# Tuning a nanobody against a DUF3617 protein

A lysine on one of the target's strands lies amid the aromatic side chains of the starting nanobody. That target is a DUF3617 family protein from Pseudocitrobacter faecalis. Every complex described here is a computer model, and every outcome is a prediction with no measurement behind it.

Target sequence: MKRVKLAAIFAFTLAGSHSAMALDIQPGEWVRESTGKTTHVCYTEKMVAHLKKISPGNETTKEGCTNKYTKNTDTLLVNETICYKQDTKMHSVVEEKKISDTELRMNIKMDLESGGKKASFNTETVEKFVGKECSEASKGKAQK

Starting nanobody: EVQLVESGGGLVQAGGSLRLSCVASGIPYPLLALAWYRQPPGNERDWVATIALETTFYADSVKGRFTVSRDNAKNTLYLQMNSLEPEDTATYYCWDFFRAIWGQGTLVTVSS

The two are predicted to dock like this:
């Protein structure tokens, strides 16, 4: 069983629970808009429930990459990834912020050096809730 | 289960072209930083090209001949290879920096 650790969004708190320490995402289909491109994503109830299991500070190292969640509150999830992979160095911080029950914002800061050339990114992606039912296209295999 | 699956490899004459694809399955997240590597027979994997967000990077040996691109709606990374040389013979792998995973590879053979 191999889960890729991603800067991806997981949800959220229930009233009166210790999950006040987890990003609160409404499960369902969302549309993600970035720089003239759109993508549909499905945040399943299983994925959302998993966010309650993320303890800030836990770190995973694999294949020259280190992945760590540094914050997980009811409105903010932060992931830091550092990779050193032959001729490429990457350092990213991805923040997922809850704006409302129907709007999330993902801020991506990334420094990359590849082949002796450097690039830096600081960009924002907006995600809008579409509905509780995910389309088959947005579900992927992870849904099952 | 997240997987990367390469395709499009094959046998081609020097000077020819191939387009490789790498399809990401089981991924609900955007493809932020991806790369192509290649492993010539009997050698270690060498970096070929990287795409991060909208920026591309190329090894000197392929610059001007290869183009990396992606289609986020299809969760697919592409490598367009033109003006192929016998030295380009290798198994080509895609790599996802955020998930720290490799694909299974696709063999490209360039004959003289």
């Amino acid at each position: 069983m191999k889960r890729v650790k991603l800067a991806a969004i997981f949800a959220f708190t229930l009233a009166g629970s210790h999950s006040a320490m987890a990003l609160d995402i409404q499960p369902g289909e969302w549309v993600r808009e970035s720089t003239g491109k759109t993508t549909h994503v499905c945040y399943t109830e299983k994925m959302v429930a998993h966010l309650k299991k993320i303890s800030p500070g836990n770190e995973t190292t694999k294949e020259g990459c280190t992945n760590k969640y540094t914050k997980n509150t009811d409105t903010l999830l932060v992931n830091e990834t550092i990779c050193y992979k032959q001729d490429t160095k990457m350092h990213s911080v991805v923040e997922e912020k809850k704006i409302s029950d129907t709007e999330l914002r993902m801020n991506i800061k990334m420094d990359l050096e590849s082949g002796g050339k450097k690039a830096s990114f600081n960009t924002e992606t907006v995600e809008k809730f579409v509905g509780k039912e995910c389309s088959e296209a947005s579900k992927g295999k992870a849904q099952k | 289960e997240v997987q990367l699956v390469e395709s499009g490899g094959g046998l081609v004459q020097a000077g020819g072209s191939l387009r490789l694809s790498c399809v990401a399955s089981g991924i609900p997240y955007p493809l932020l930083a991806l790369a192509w590597y290649r492993q010539p027979p009997g050698n270690e994997r060498d970096w070929v090209a990287t795409i991060a967000l909208e920026t591309t990077f190329y090894a000197d040996s392929v610059k001007g001949r290869f183009t990396v691109s992606r289609d986020n709606a299809k969760n697919t990374l592409y490598l367009q290879m033109n003006s192929l040389e016998p030295e380009d013979t290798a198994t080509y792998y895609c790599w996802d920096f955020f998930r720290a995973i490799w694909g299974q590879g696709t063999l490209v053979t360039v004959s003289s």

Residues are numbered sequentially along each chain, without an antibody numbering scheme. Each round mutates the binder and compares it with the reference, the best design so far.

## 1. Position 57

The binder's F57, in CDR2, rests on the target's L112, S114, K117 and A119. Would skipping F to Y at position 57 mean missing a better predicted binder?

No, predicted binding falls sharply, and the mutation is dropped. The pose shifts, Y57 keeps only L112 and A119, and the binder's T50 loses its hydrogen bond to the target's S114. The added hydroxyl may not fit in the original arrangement.

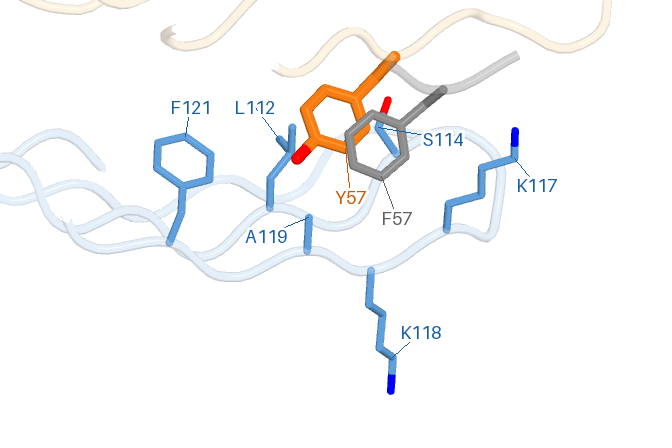
F to Y at position 57 near L112, S114, K117 and A119, with the old side chain gray, the new one orange and target residues blue. Each close-up shows one of several predicted models, with close polar atoms joined by dashes; the discussion ignores those that don't recur across predictions.

## 2. Position 26

The binder's G26, in CDR1, has no steady contact with the target. Does G to L at position 26 strengthen the modelled hold?

No, predicted binding stays roughly where it was, so glycine remains. The leucine reaches the target's M47, but this contact seems to add little.

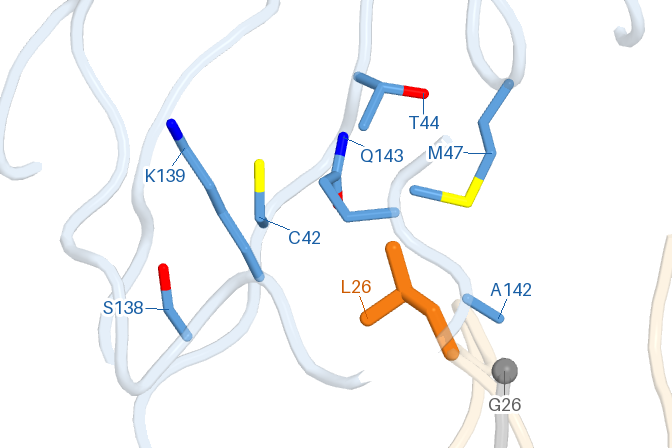
G to L at position 26, with the target's T44, M47, A142 and Q143.

## 3. Position 97

The binder's F97, in CDR3, nestles against the target's C83, K85, T88 and M90. Following F to N at position 97, how does the binder compare with the reference?

It is predicted to bind far worse and is set aside. The model finds no reliable pose. A small polar amide is probably a poor substitute for a ring lying against sulfur-containing side chains and the hydrocarbon stem of a lysine.

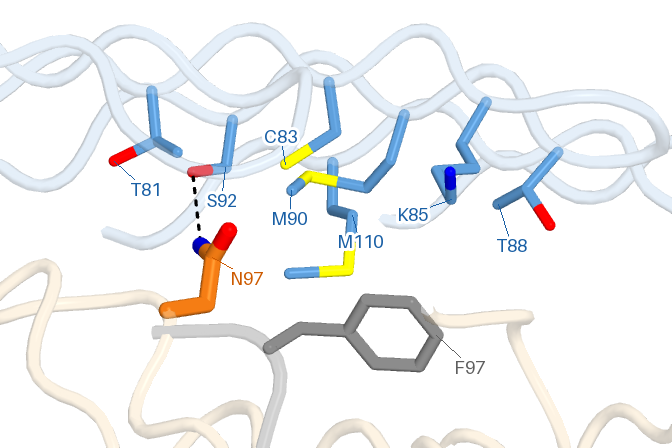
F to N at position 97, with the target's C83, K85, T88 and M90.

## 4. Position 101

The binder's I101, in CDR3, only grazes the target's K62. What would you expect I to Y at position 101 to do to binding, if anything?

The model expects it to weaken binding, so isoleucine stays. Tyrosine likewise just brushes K62. The binder's F97 loses the target's K85, while the backbone at binder positions 98 and 100 gains hydrogen bonds to the target's N67 and K62. These mixed changes do not clearly explain the decline.

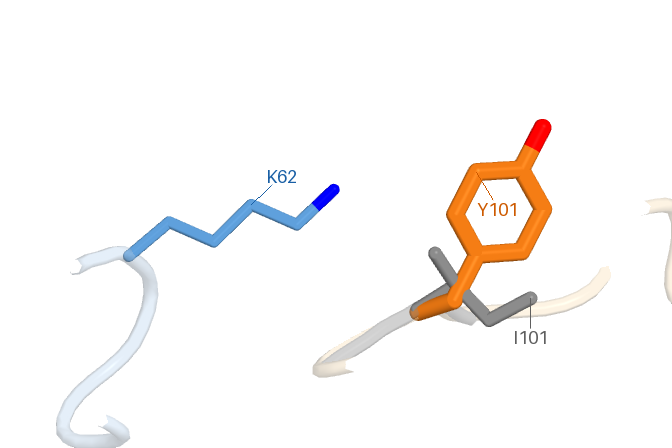
I to Y at position 101 near the target's K62, with the old binder laid onto the new pose.

## 5. Position 98

The binder's F98, in CDR3, covers the target's M90, S92, V94 and M110. If F to L at position 98 were left out, would a better predicted binder be missed?

Yes, it is predicted to bind better and becomes the reference. Of those partners leucine keeps only M90, but its backbone bonds to the target's N67, and the backbone of the binder's A100 bonds to K62. A smaller side chain may let the loop settle more comfortably. Both bonds also appear in round 4, so they are unlikely to be the whole reason.

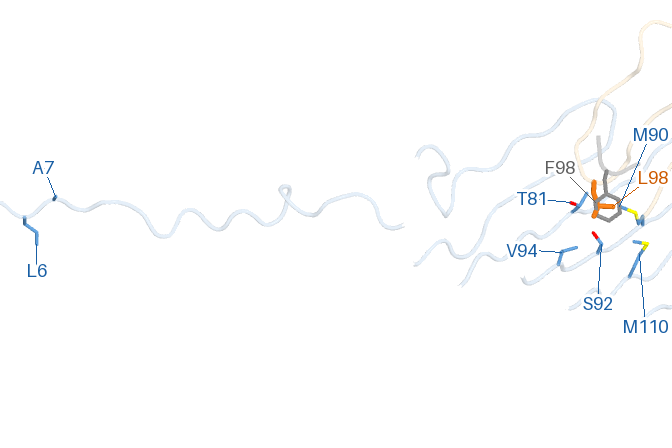
F to L at position 98, with the target's M90, S92, V94 and M110.

## 6. Position 30

The binder's P30, in CDR1, lies against the target's R32 and M106. Does P to L at position 30 tighten the predicted grip?

No, computed binding is about the same, and proline is retained. Leucine keeps M106 and gives up R32, which suggests that either nonpolar side chain can serve here.

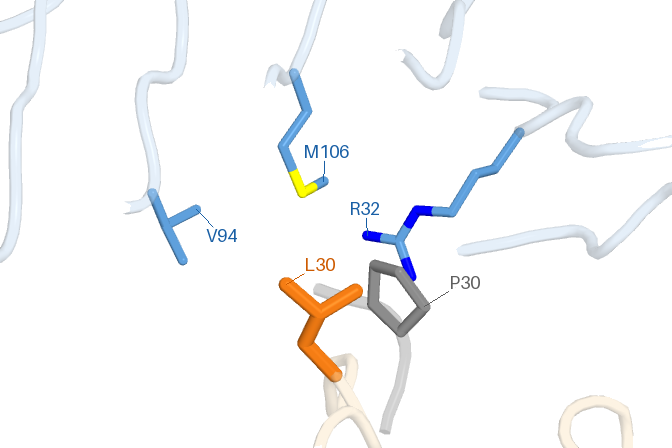
P to L at position 30, with the target's R32, V94 and M106.

## 7. Positions 26, 30 and 97

The binder's G26 skims the target's M47, P30 meets R32 and M106, and F97 sits on C83, K85, T88 and M90. Following G to P at position 26, P to T at position 30 and F to P at position 97, how does the binder compare?

It is predicted to bind far worse than the reference, with no dependable pose, and all three are discarded. Given round 3, losing the ring at 97 is a plausible cause, although the new prolines could also distort their loops.

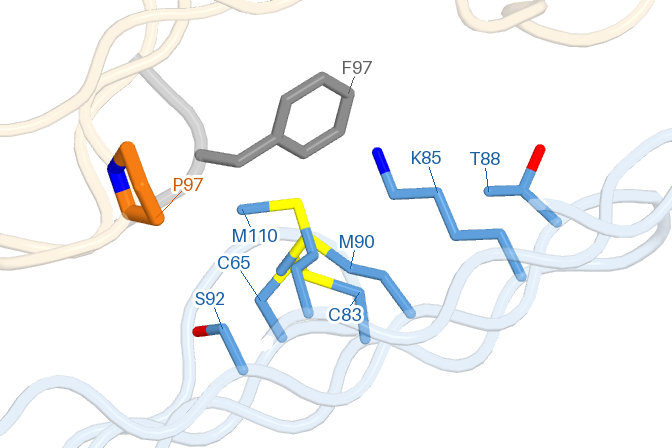
F to P at position 97, with the target's C83, K85, T88 and M90.

## 8. Position 100

The binder's A100, in CDR3, touches the target's K62 and bonds to it through its own backbone. What effect would you expect from A to Q at position 100?

Predicted binding strengthens, making this the new reference. Glutamine preserves the hold on K62, lies against the target's C65, and forms hydrogen bonds to T60 and the C65 backbone. Its length and amide tip probably reach polar partners that alanine cannot.

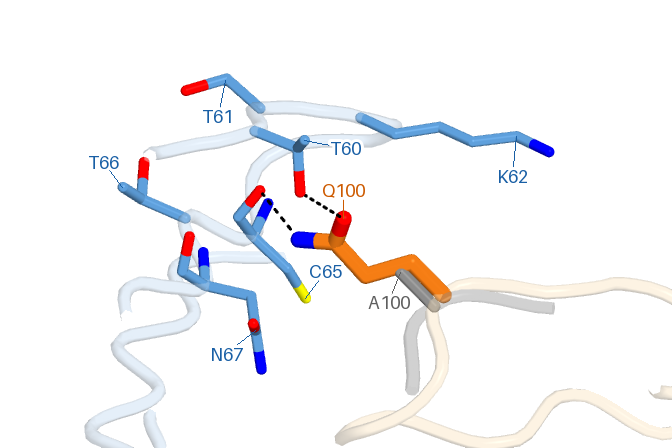
A to Q at position 100, with the target's T60, K62 and C65.

## 9. Positions 33, 53 and 54

The binder's A33 contacts the target's M110, while L53 leans on F121 and E54 barely reaches it. Would passing over A to V at position 33, L to F at position 53 and E to D at position 54 forfeit a better predicted binder?

No, computed binding declines, and none is kept. V33 adds the target's M90 and F53 adds I108 and M110, but D54 has no lasting contact and the binder's T55 loses the target's A119. The extra bulk may crowd this surface, though no single mutation can be blamed.

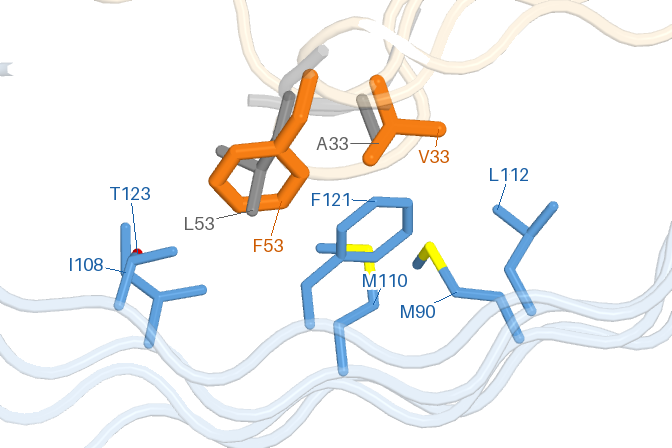
L to F at position 53 and A to V at position 33, with the target's M90, I108, M110 and F121.

## 10. Position 27

The binder's I27, in CDR1, lightly touches the target's A142 and Q143. Does I to R at position 27 improve the modelled hold?

No, predicted binding gets weaker, so isoleucine remains. Arginine merely brushes the target's M47. Its charge may be unwelcome beside that nonpolar residue, but such faint contacts explain little.

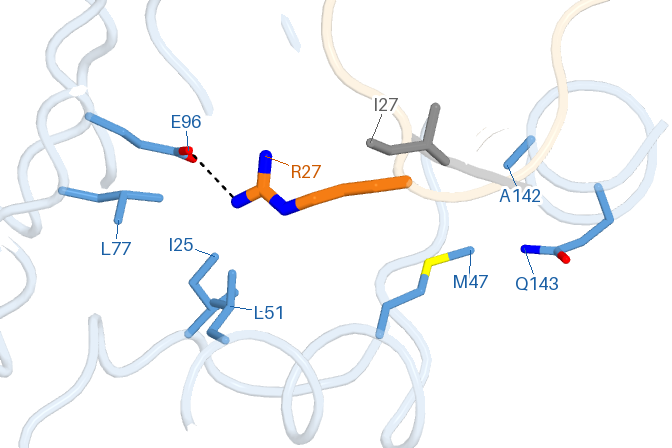
I to R at position 27, with the target's M47, A142 and Q143.

## 11. Position 29

The binder's Y29, in CDR1, rests against the target's M106. Following Y to R at position 29, where does the binder stand against the reference?

It is predicted to bind comparably, and tyrosine stays. Arginine makes only glancing contact with the target's R32, L77, E96 and M106. In this design, the ring's contact with M106 appears dispensable.

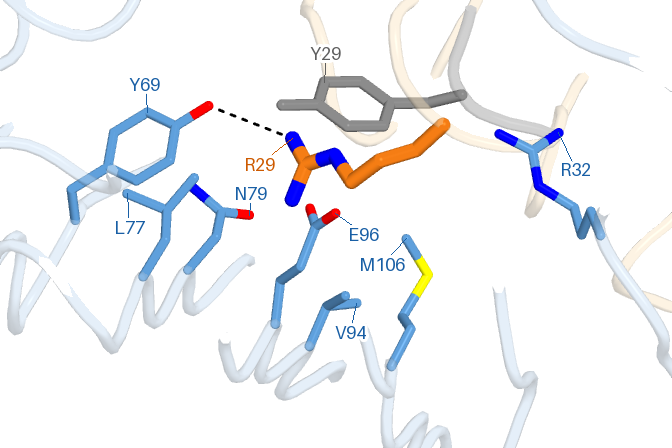
Y to R at position 29, with the target's R32, L77, E96 and M106.

## 12. Position 95

The binder's W95, in CDR3, lies against the target's K62, E63 and K85. What might W to L at position 95 do to predicted binding?

It weakens it greatly in the model and is rejected. No convincing pose emerges. Tryptophan's broad face probably supports the long stems of these charged residues in a way that leucine cannot.

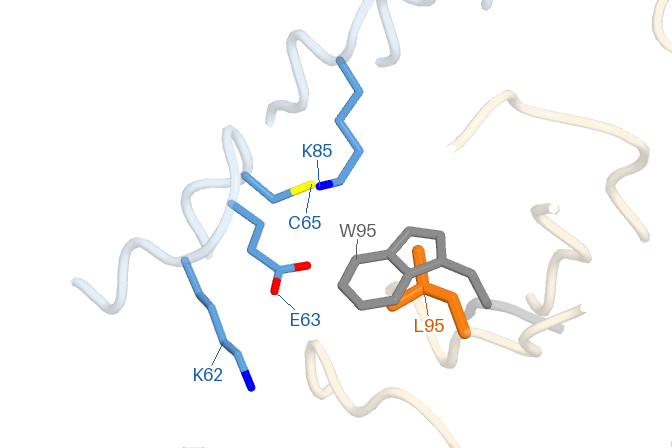
W to L at position 95, with the target's K62, E63, C65 and K85.

## 13. Positions 30, 33 and 53

The binder's P30 meets the target's R32 and M106, A33 meets M110, and L53 meets F121. Would omitting P to Y at position 30, A to V at position 33 and L to F at position 53 mean missing a better predicted binder?

No, modelled binding declines, and the set is dropped. Y30 keeps only M106, V33 adds the target's M90, and F53 adds M110 and T123. The binder's P28 loses the target's R32 and Y43, and its T55 again loses A119. The pair shared with round 9, V33 and F53, is suspect, but neither is tested alone.

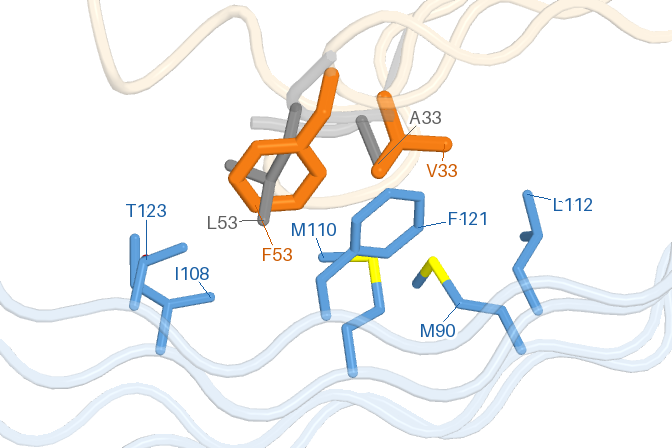
L to F at position 53 and A to V at position 33, with the target's M90, M110, F121 and T123.

## 14. Positions 28, 30 and 98

The binder's P28 touches the target's Y43 and bonds to R32 through its backbone, P30 meets R32 and M106, and L98 meets M90 with a backbone bond to N67. Do P to I at position 28, P to Y at position 30 and L to N at position 98 strengthen the predicted hold?

Yes, computed binding strengthens, and all three enter the reference. N98 keeps the N67 bond and adds hydrogen bonds to the target's T81 and S92, whose hydroxyls suit an amide. I28 hardly touches the target's M47, while Y30 covers V94 and M106. The binder's I27 now meets the target's M47 and H50, and its Y29 takes over the backbone bond to R32. Removing both prolines may let CDR1 resettle, but the credit belongs to the set.

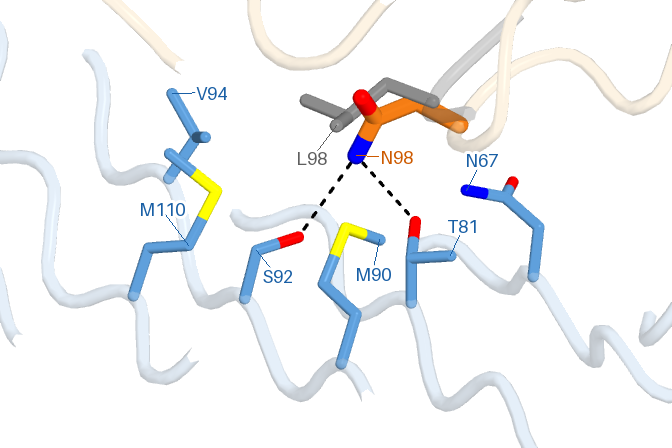
L to N at position 98, with the target's N67, T81, M90 and S92.

## 15. Position 56

The backbone of the binder's T56, in CDR2, forms a hydrogen bond to the target's K117. Following T to N at position 56, how does the binder compare?

Its predicted binding is comparable, so threonine stays. Asparagine makes the same bond, as might be expected of a contact that does not use the side chain.

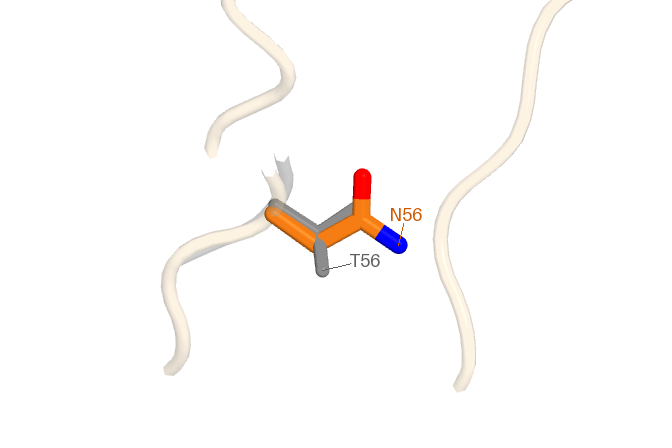
T to N at position 56, with no target residue close enough to be drawn.

## 16. Positions 29, 33 and 97

The binder's Y29 now lies against the target's Y43, M47, H50 and L51, with hydrogen bonds to R32 and the M47 backbone. The binder's A33 skims M90, M110 and L112, and F97 holds C83, K85, T88 and M90. What would you expect from Y to P at position 29, A to G at position 33 and F to Y at position 97?

The prediction is much weaker binding, and none is carried forward. P29 retains only the R32 bond and G33 makes no steady contact, whereas Y97 keeps its partners and adds a hydrogen bond to T88. The lost helix contacts at 29 are a likely cause, though the mutations are not separated.

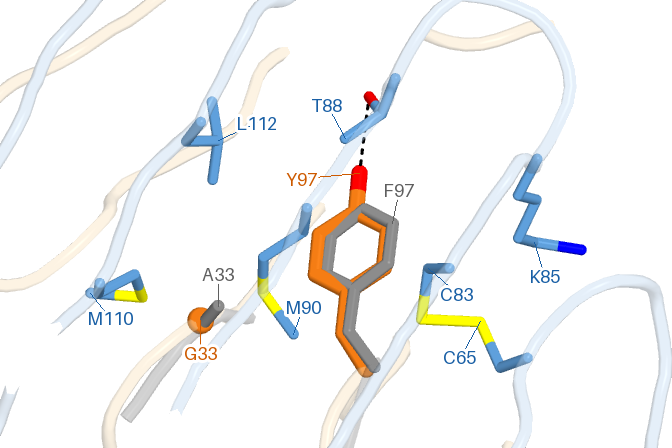
F to Y at position 97 and A to G at position 33, with the target's C83, K85, T88, M90 and M110.

## 17. Position 97

The binder's F97 still rests on the target's C83, K85, T88 and M90. Would leaving out F to T at position 97 mean missing a better predicted binder?

No, modelled binding declines, and phenylalanine stays. Threonine reaches C83 and M90 but not K85 or T88, and the binder's W95 loses the target's E63. Like asparagine, it is probably too small to cover this patch.

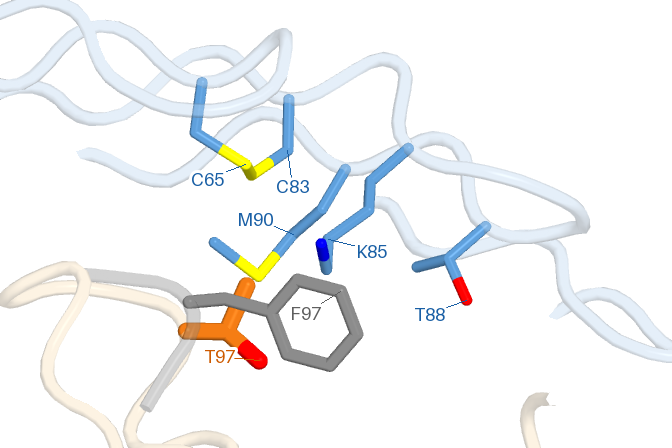
F to T at position 97, with the target's C83, K85, T88 and M90.

## 18. Position 55

The binder's T55, in CDR2, touches the target's F121. Does T to R at position 55 strengthen the computed hold?

No, predicted binding is roughly unchanged, and threonine remains. Arginine adds the target's A119, and the binder's T50 bonds to S114. However, the binder's T56 loses its bond to the target's K117, and the binder's K63 comes close to that like charge. Gains and losses may cancel.

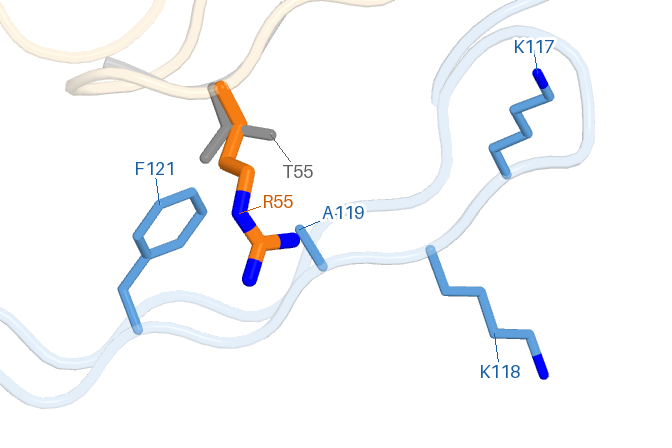
T to R at position 55, with the target's K117, A119 and F121.

## The resulting design

The best design is the reference from round 14. It carries I28, Y30, N98 and Q100, has a confidently modelled interface, and is predicted to bind far better than the starting nanobody.

Final nanobody: EVQLVESGGGLVQAGGSLRLSCVASGIIYYLLALAWYRQPPGNERDWVATIALETTFYADSVKGRFTVSRDNAKNTLYLQMNSLEPEDTATYYCWDFNRQIWGQGTLVTVSS

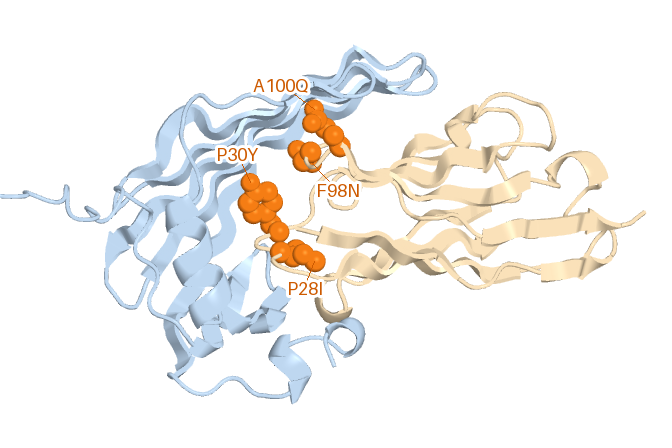
The whole final complex, with the target pale blue, the binder pale orange and side chains that differ from the start as orange spheres.

## What this target wants from a binder

The predictions favor large aromatic side chains around the target's K85: the binder's W95 against E63 and K85, and F97 against C83, K85, T88 and M90. Nearby they favor amides, with the binder's Q100 reaching the target's T60, K62 and C65, and N98, tested only alongside other mutations, reaching T81 and S92.

In CDR2, they favor phenylalanine at 57 against the target's L112, S114, K117 and A119. In CDR1, the favored arrangement sets the binder's I27 and Y29 against the target helix bearing M47 and H50, with Y30 over V94 and M106. Binder positions 26, 55 and 56 tolerate the single mutations tried, without predicted gain.

The predictions argue against smaller side chains at 95 or 97, tyrosine at 57 or 101, arginine at 27 and, less certainly, enlarging 33 and 53 together or placing proline at 29.